Student: This site on a DUF892 family protein mixes acidic and basic side chains with histidines, tryptophans and aliphatic groups. How can a binder cover the greasy parts while accommodating the charges?

The target is: MSAVPVVLRALYEGERTMERKLLETAARDAAEHEVHHVAVDLARWSHEHAERLAEAAEPYGLRLPRSAEDPPATDDRGERAARALDDPRPGLSLLNDLRELHLAATGNSLDWEMLAQAAQAEKDTPLLDLATACHPQTLRQMRWTNTMIKTLSPQLLSRAGTPSPDA

The starting 83-residue minibinder is: GEEEIERALAFFEAIYEELAAEIGENEGVEEFGDYIHFFKMQLERFRAAKSAGNEEDEADALDFIRYFIKILDKQAARLLRAR

Predicted structure:
């Protein structure tokens, strides 16, 4: 009995989670112009990956939802932005968002590797082609989040960044 | 215009190909390639907005294209100095 469906489900759920987290980050951190727009673009890849995984799951007897619902977090964007403005350390929230995104993409990258190796062992060429097409985009998600952490950490964490007024 | 944007893209792609061939696996070269990809995504957004007559989205996409050109210029200069 093949365990490929276990990896397919895990990766599908990981990509749905990644899409949701990217859209939530884009909404919460709209003041960081690059974060806002790149996160929306990267979320589109995770959406497409999840759709392709749902399709690839059918030959394995696994039924994964194909239609996406509207993300609930975007409906609360105004309220979350207002709460972020009240936060005395909004830069730490952004860095935490980026860390969470990086870890989620890393998990997905490992799952793509597991899927590719299993597909190769089972000689499932369509599944191997899927992993080969999607894995590089997941790696780009990983690299971008790391780049943003490297770029923003000196500004947000060091004393040379804007110190708090006397509180 | 769009012609200038396309020339900028071709310029960055040519630099990327040279750096990838000369340096090989390199975190900075990979990041440069990623930002070229982000530039391309905004160019597609710009074209779609222009075709649809959406002036607000067209201007926003153009602002991002300028932002990415600035970042790519800095990255290219850094990488070319380091080789």

Tutor: Every structure and outcome here is computed, not measured. On the binder's second helix, Phe38 and Met41 cover target Val38, Leu42, Trp45 and Trp144, while Asp34 pairs with target Arg140 and Arg143. Its third helix faces target His33, Glu34 and His37. Each candidate is compared with the parent, the best design so far.

Student: Would Arg45Val + Tyr67Phe help or hurt the interaction?

Tutor: Hurt, and badly, by prediction. In the parent, binder Tyr67 hydrogen-bonds to target Glu34, and binder Arg45 grazes target His37. The candidate has no reliable placement. Losing the tyrosine hydroxyl may matter, but neither substitution is isolated.

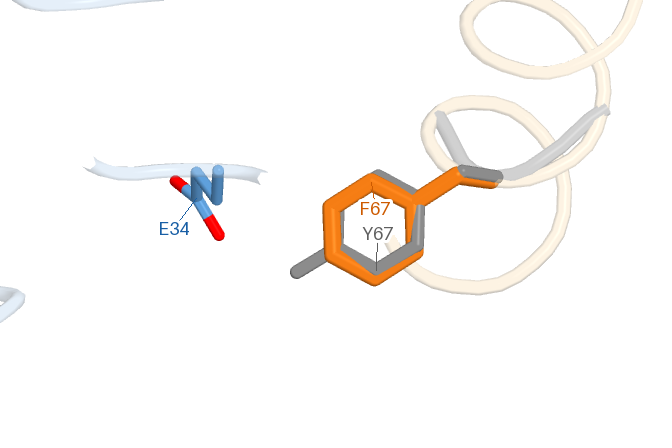
Tyr67Phe is laid onto the parent's pose near target Glu34, with the old side chain gray, the new one orange and the target blue. These views use one predicted model apiece and draw its polar contacts as dashes; the text follows the consensus of the predictions, so the two can differ.

Student: Would Asp34Ser + Tyr67Val lose grip on the target?

Tutor: Yes, its predicted grip loosens greatly. Serine lacks the charge that binder Asp34 offers the target arginines, and valine cannot donate binder Tyr67's hydrogen bond. No trustworthy complex emerges, and either loss could be responsible.

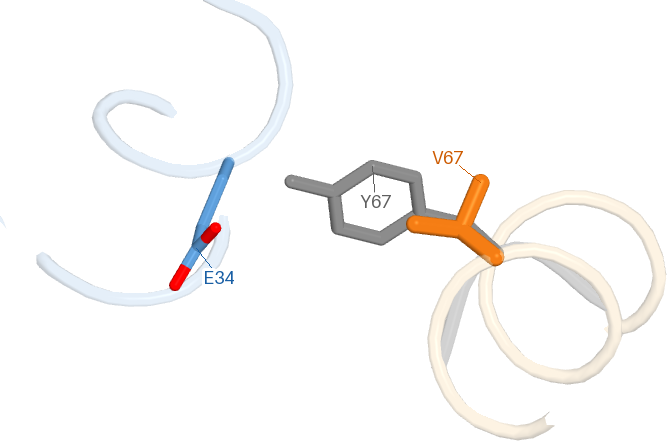
Tyr67Val is overlaid on the parent's pose beside target Glu34.

Student: How would you characterise Tyr67His?

Tutor: Neutral: predicted binding is about the same, so the parent stays. Histidine keeps the hydrogen bond and packing with target Glu34, which binder Phe64 and Phe68 now also touch. A ring able to donate a hydrogen bond seems sufficient here.

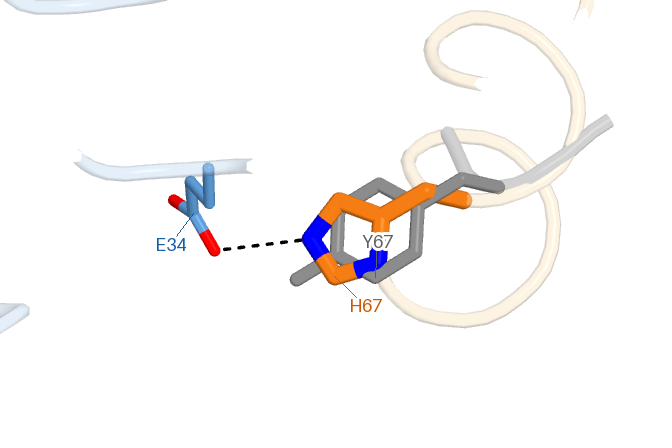
Tyr67His is shown with target Glu34.

Student: Does Phe64Val + Phe68Asn reduce affinity?

Tutor: Yes, it sharply reduces predicted affinity. Binder Phe64 rests against target His33 and His37, and binder Phe68 against target Val38. Shrinking both and making one polar may remove too much packing, though the candidate's contacts are uncertain.

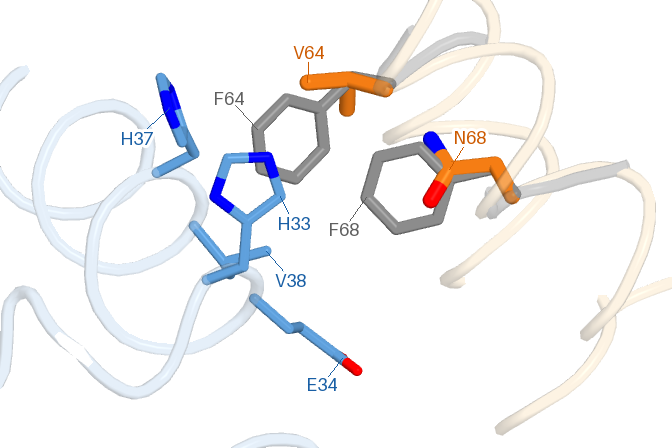
Phe64Val + Phe68Asn is overlaid on the parent's pose near target His33, Glu34, His37 and Val38.

Student: Is Gln42Glu + Asp60Asn + Phe64Met worth pursuing?

Tutor: No, it is predicted to bind far worse. The substitutions alter binder Gln42, which hydrogen-bonds to target Asp41, along with binder Asp60 and Phe64 beside target His37. With no dependable structure, the blame cannot be divided.

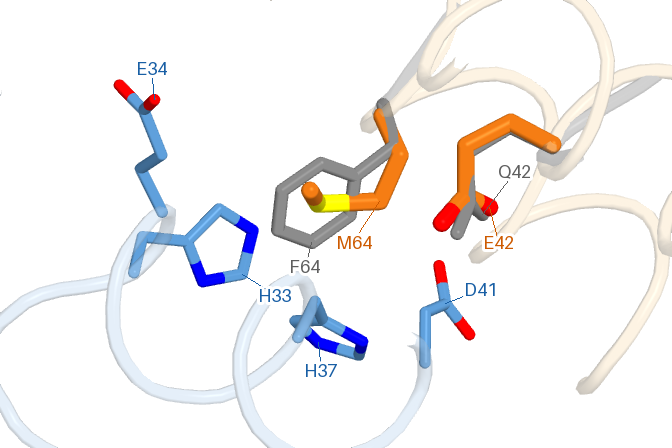
Phe64Met + Gln42Glu is set on the parent's pose near target His33, Glu34, His37 and Asp41.

Student: Does Glu27Ser + Phe68Trp cost us anything?

Tutor: Yes, much predicted binding is lost, and no convincing arrangement remains. Serine cannot keep binder Glu27's salt bridge to target Lys150, and tryptophan may be too bulky beside target Val38. Either could explain it.

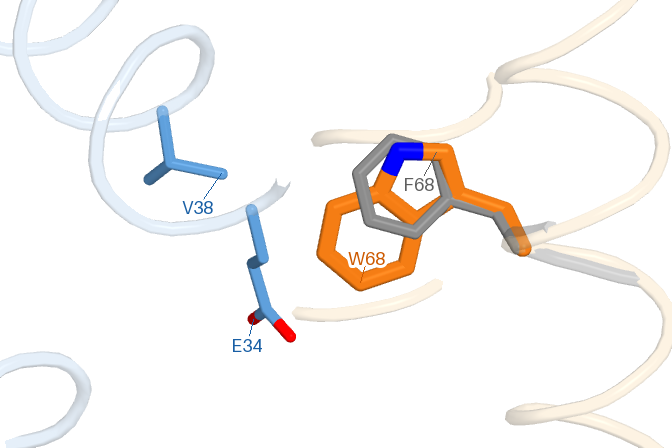
Phe68Trp is set on the parent's pose beside target Glu34 and Val38.

Student: Would Asp60Gly + Phe64Gln help or hurt?

Tutor: Hurt, according to the prediction, which leaves the binder's position uncertain. Glutamine replaces the ring lying against the target histidines with a polar amide. Glycine removes a light touch on target His37 and may loosen the binder's helix.

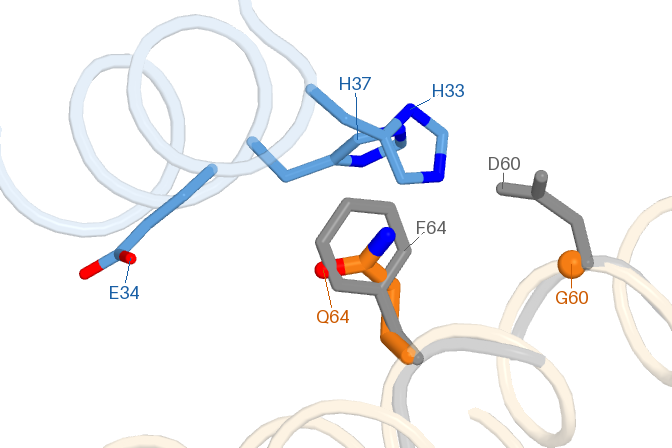
Phe64Gln + Asp60Gly is overlaid on the parent's pose near target His33, Glu34 and His37.

Student: Would Phe64Ile lose grip?

Tutor: No, its predicted grip tightens greatly, and it becomes the parent. Isoleucine meets target His33 and His37 just as phenylalanine does, while binder Glu31 loses its salt bridge to target Lys150. Those contacts don't explain the gain; perhaps the compact, branched shape fits better.

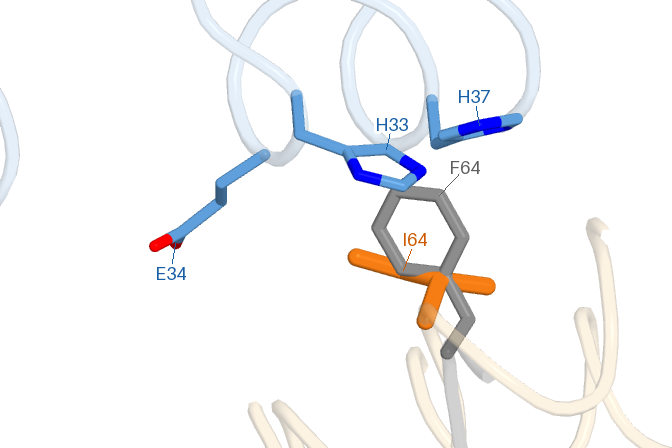
Phe64Ile is shown with target His33, Glu34 and His37.

Student: What is the effect of the binder substitutions His37Leu + Ala61Tyr?

Tutor: Favourable: predicted binding improves, and both carry forward. Binder Leu37 gives up histidine's hydrogen bond to target Arg140 but still lies against it, and also reaches target Trp45. Binder Tyr61 meets target His37, where alanine has no steady contact. Added packing from either may help.

Nearby, binder Gln42 now touches target His37, and binder Arg45 forms a salt bridge with target Asp41, though close to the like-charged target Arg44.

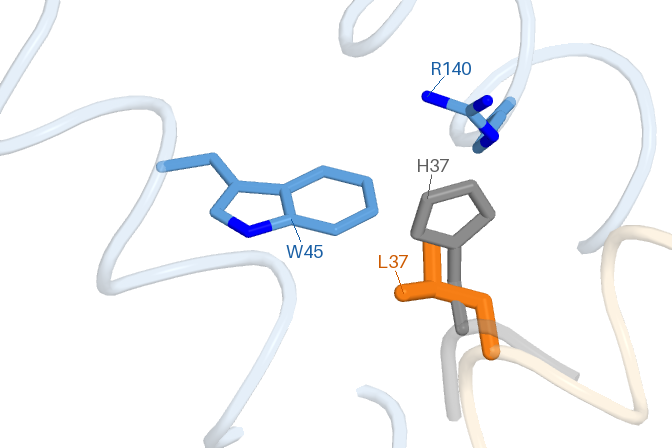
Binder His37Leu is shown with target Trp45 and Arg140.

Student: Does Glu30Ile + Phe46Tyr + Asp60Glu reduce affinity?

Tutor: No, it raises predicted affinity, giving a new parent. Binder Glu60 keeps aspartate's hydrogen bond to target His37, packs against that ring and adds a hydrogen bond to target His33. Binder position 30 leans on target Arg143 before and after, while position 46 has no steady contact. Glutamate's longer reach is a plausible cause, but isn't isolated.

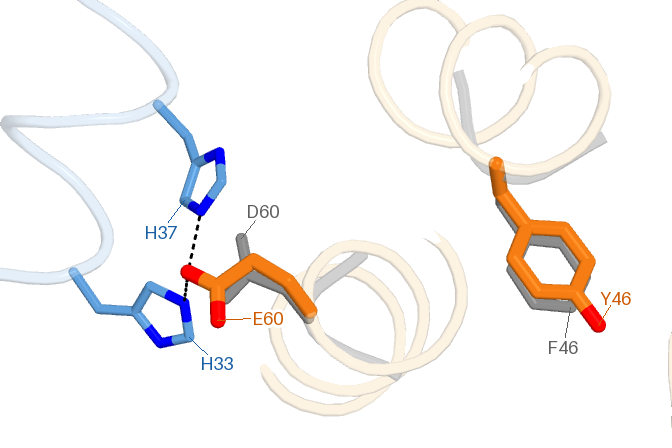
Asp60Glu + Phe46Tyr is shown with target His33 and His37.

Student: Is Ala8Glu + Glu31Leu + Leu43Phe worth pursuing?

Tutor: No, it is expected to bind worse. Binder Leu31 settles against target Thr147, which glutamate only brushes, but binder Tyr35 loses its packing there. Binder Gln42 gains a hydrogen bond to target His37. These exchanges don't clearly explain the decline. Binder positions 8 and 43 make no lasting target contact, but could affect the fold.

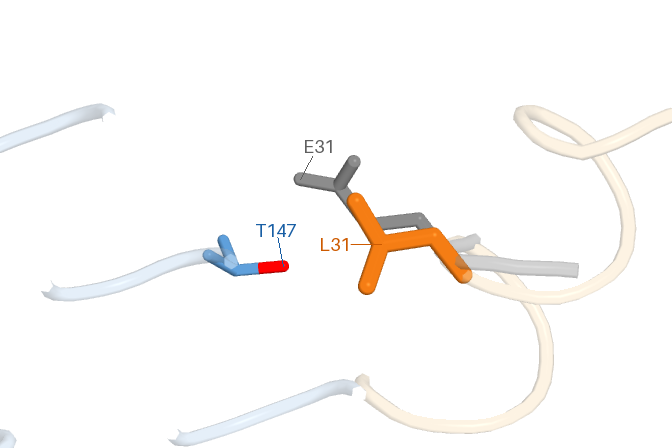
Glu31Leu is shown with target Thr147.

Student: Does Glu27Thr + Gln42Arg + Ile64Arg cost us anything?

Tutor: Yes, predicted binding falls steeply, with no credible bound arrangement. Threonine removes the charge paired with target Lys150. Long, charged arginines replace the binder's glutamine and isoleucine around target His37 and may crowd it, though no single culprit is established.

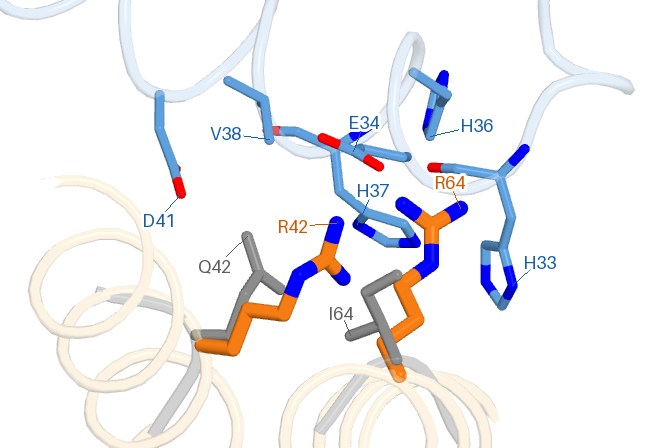
Gln42Arg + Ile64Arg is laid onto the parent's pose near target His33, Glu34, His36, His37, Val38 and Asp41.

Student: Would Gln42Met help or hurt?

Tutor: Hurt: modelled binding weakens. Methionine still rests on target His37 but loses glutamine's hydrogen bond to target Asp41. This spot, among polar and charged neighbours, seems to prefer a polar side chain.

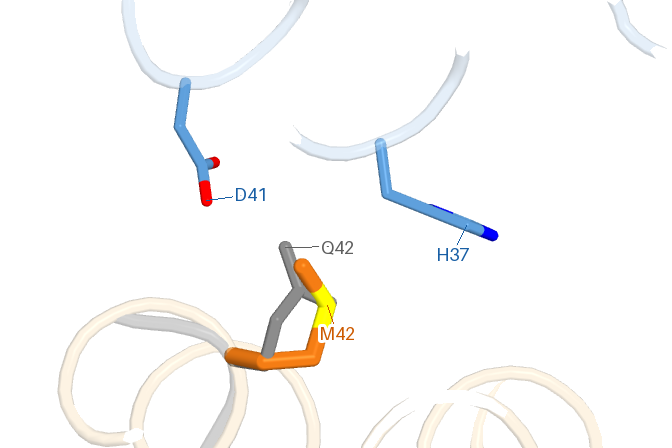
Gln42Met is shown with target His37 and Asp41.

Student: Would Gln42Glu + Ala48Glu lose grip?

Tutor: No, its predicted grip tightens, and both substitutions are kept. Binder Glu42 stays against target His37, but trades the hydrogen bond to target Asp41 for a close approach of like charges. Binder position 48 has no steady target contact either way, and binder Arg45 gains packing on target Arg44.

The contacts don't readily explain the gain, although binder Arg45 may offset the neighbouring acids. Gln42Glu also appears in an earlier losing candidate, so a poor combination needn't condemn each member.

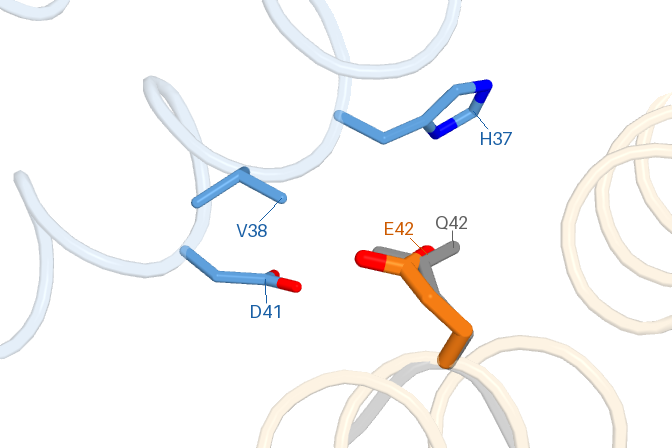
Gln42Glu is shown with target His37, Val38 and Asp41.

Student: How would you characterise Glu31Gln + Glu60Val + Gln75Arg?

Tutor: Strongly unfavourable: predicted binding suffers, and the parent stays. Binder Gln31 turns a faint contact with target Thr147 into a hydrogen bond, and binder Arg75 newly skims that residue. However, binder Val60 hardly reaches target His37, losing glutamate's hydrogen bond and packing. That loss is a likely contributor, though not isolated.

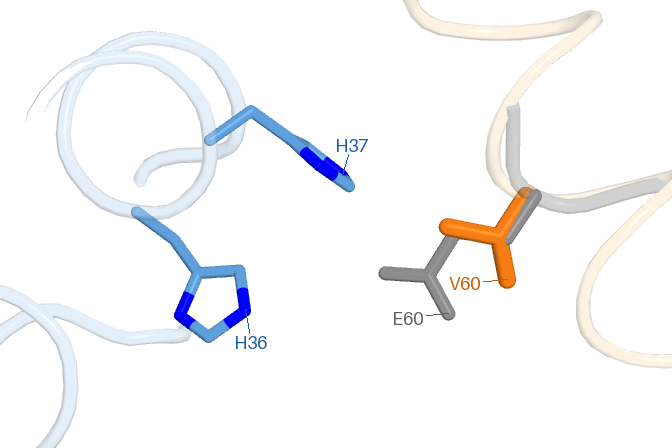
Glu60Val is shown with target His36 and His37.

Student: Which design is best overall?

Tutor: The one carrying Glu30Ile + His37Leu + Gln42Glu + Phe46Tyr + Ala48Glu + Asp60Glu + Ala61Tyr + Phe64Ile. It is predicted to bind far better than the start, with a confidently modelled interface.

Its sequence is: GEEEIERALAFFEAIYEELAAEIGENEGVIEFGDYILFFKMELERYREAKSAGNEEDEAEYLDIIRYFIKILDKQAARLLRAR

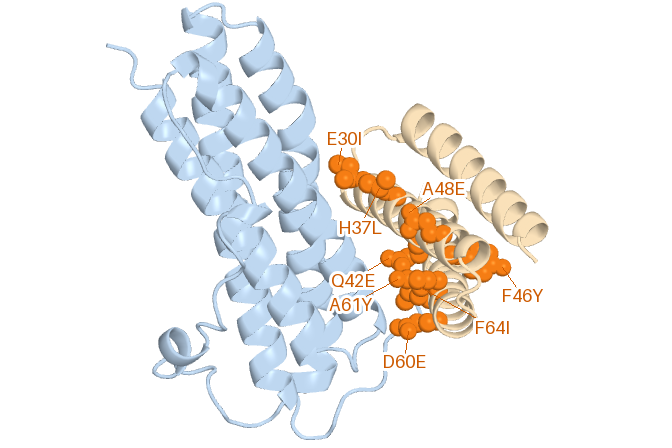
The final complex shows the target in pale blue, the binder in pale orange and side chains that differ from the start as orange spheres.

Student: So what does this target want from a binder?

Tutor: The predictions favour nonpolar packing bordered by polar partners. Binder Leu37, Phe38 and Met41 cover target Val38, Trp45 and Trp144. Binder Glu27 and Asp34 supply acids for target Lys150, Arg140 and Arg143, with binder Ile30 against the last. Target Glu34 takes hydrogen bonds from binder Tyr35 and Tyr67 and packing from binder Phe68; histidine serves about equally at 67.

Around target His37, the clearest single gain is isoleucine at binder position 64. Tyrosine at 61 and glutamates at 42 and 60 are favoured within combinations, while binder Arg45 pairs with target Asp41.

The predictions argue against methionine at binder position 42. More tentatively, since these substitutions come in groups, they discourage removing the binder's acids at 27, 34 or 60, dropping the hydrogen-bond donor at 67, replacing Phe68 with asparagine or tryptophan, and placing arginines at 42 and 64.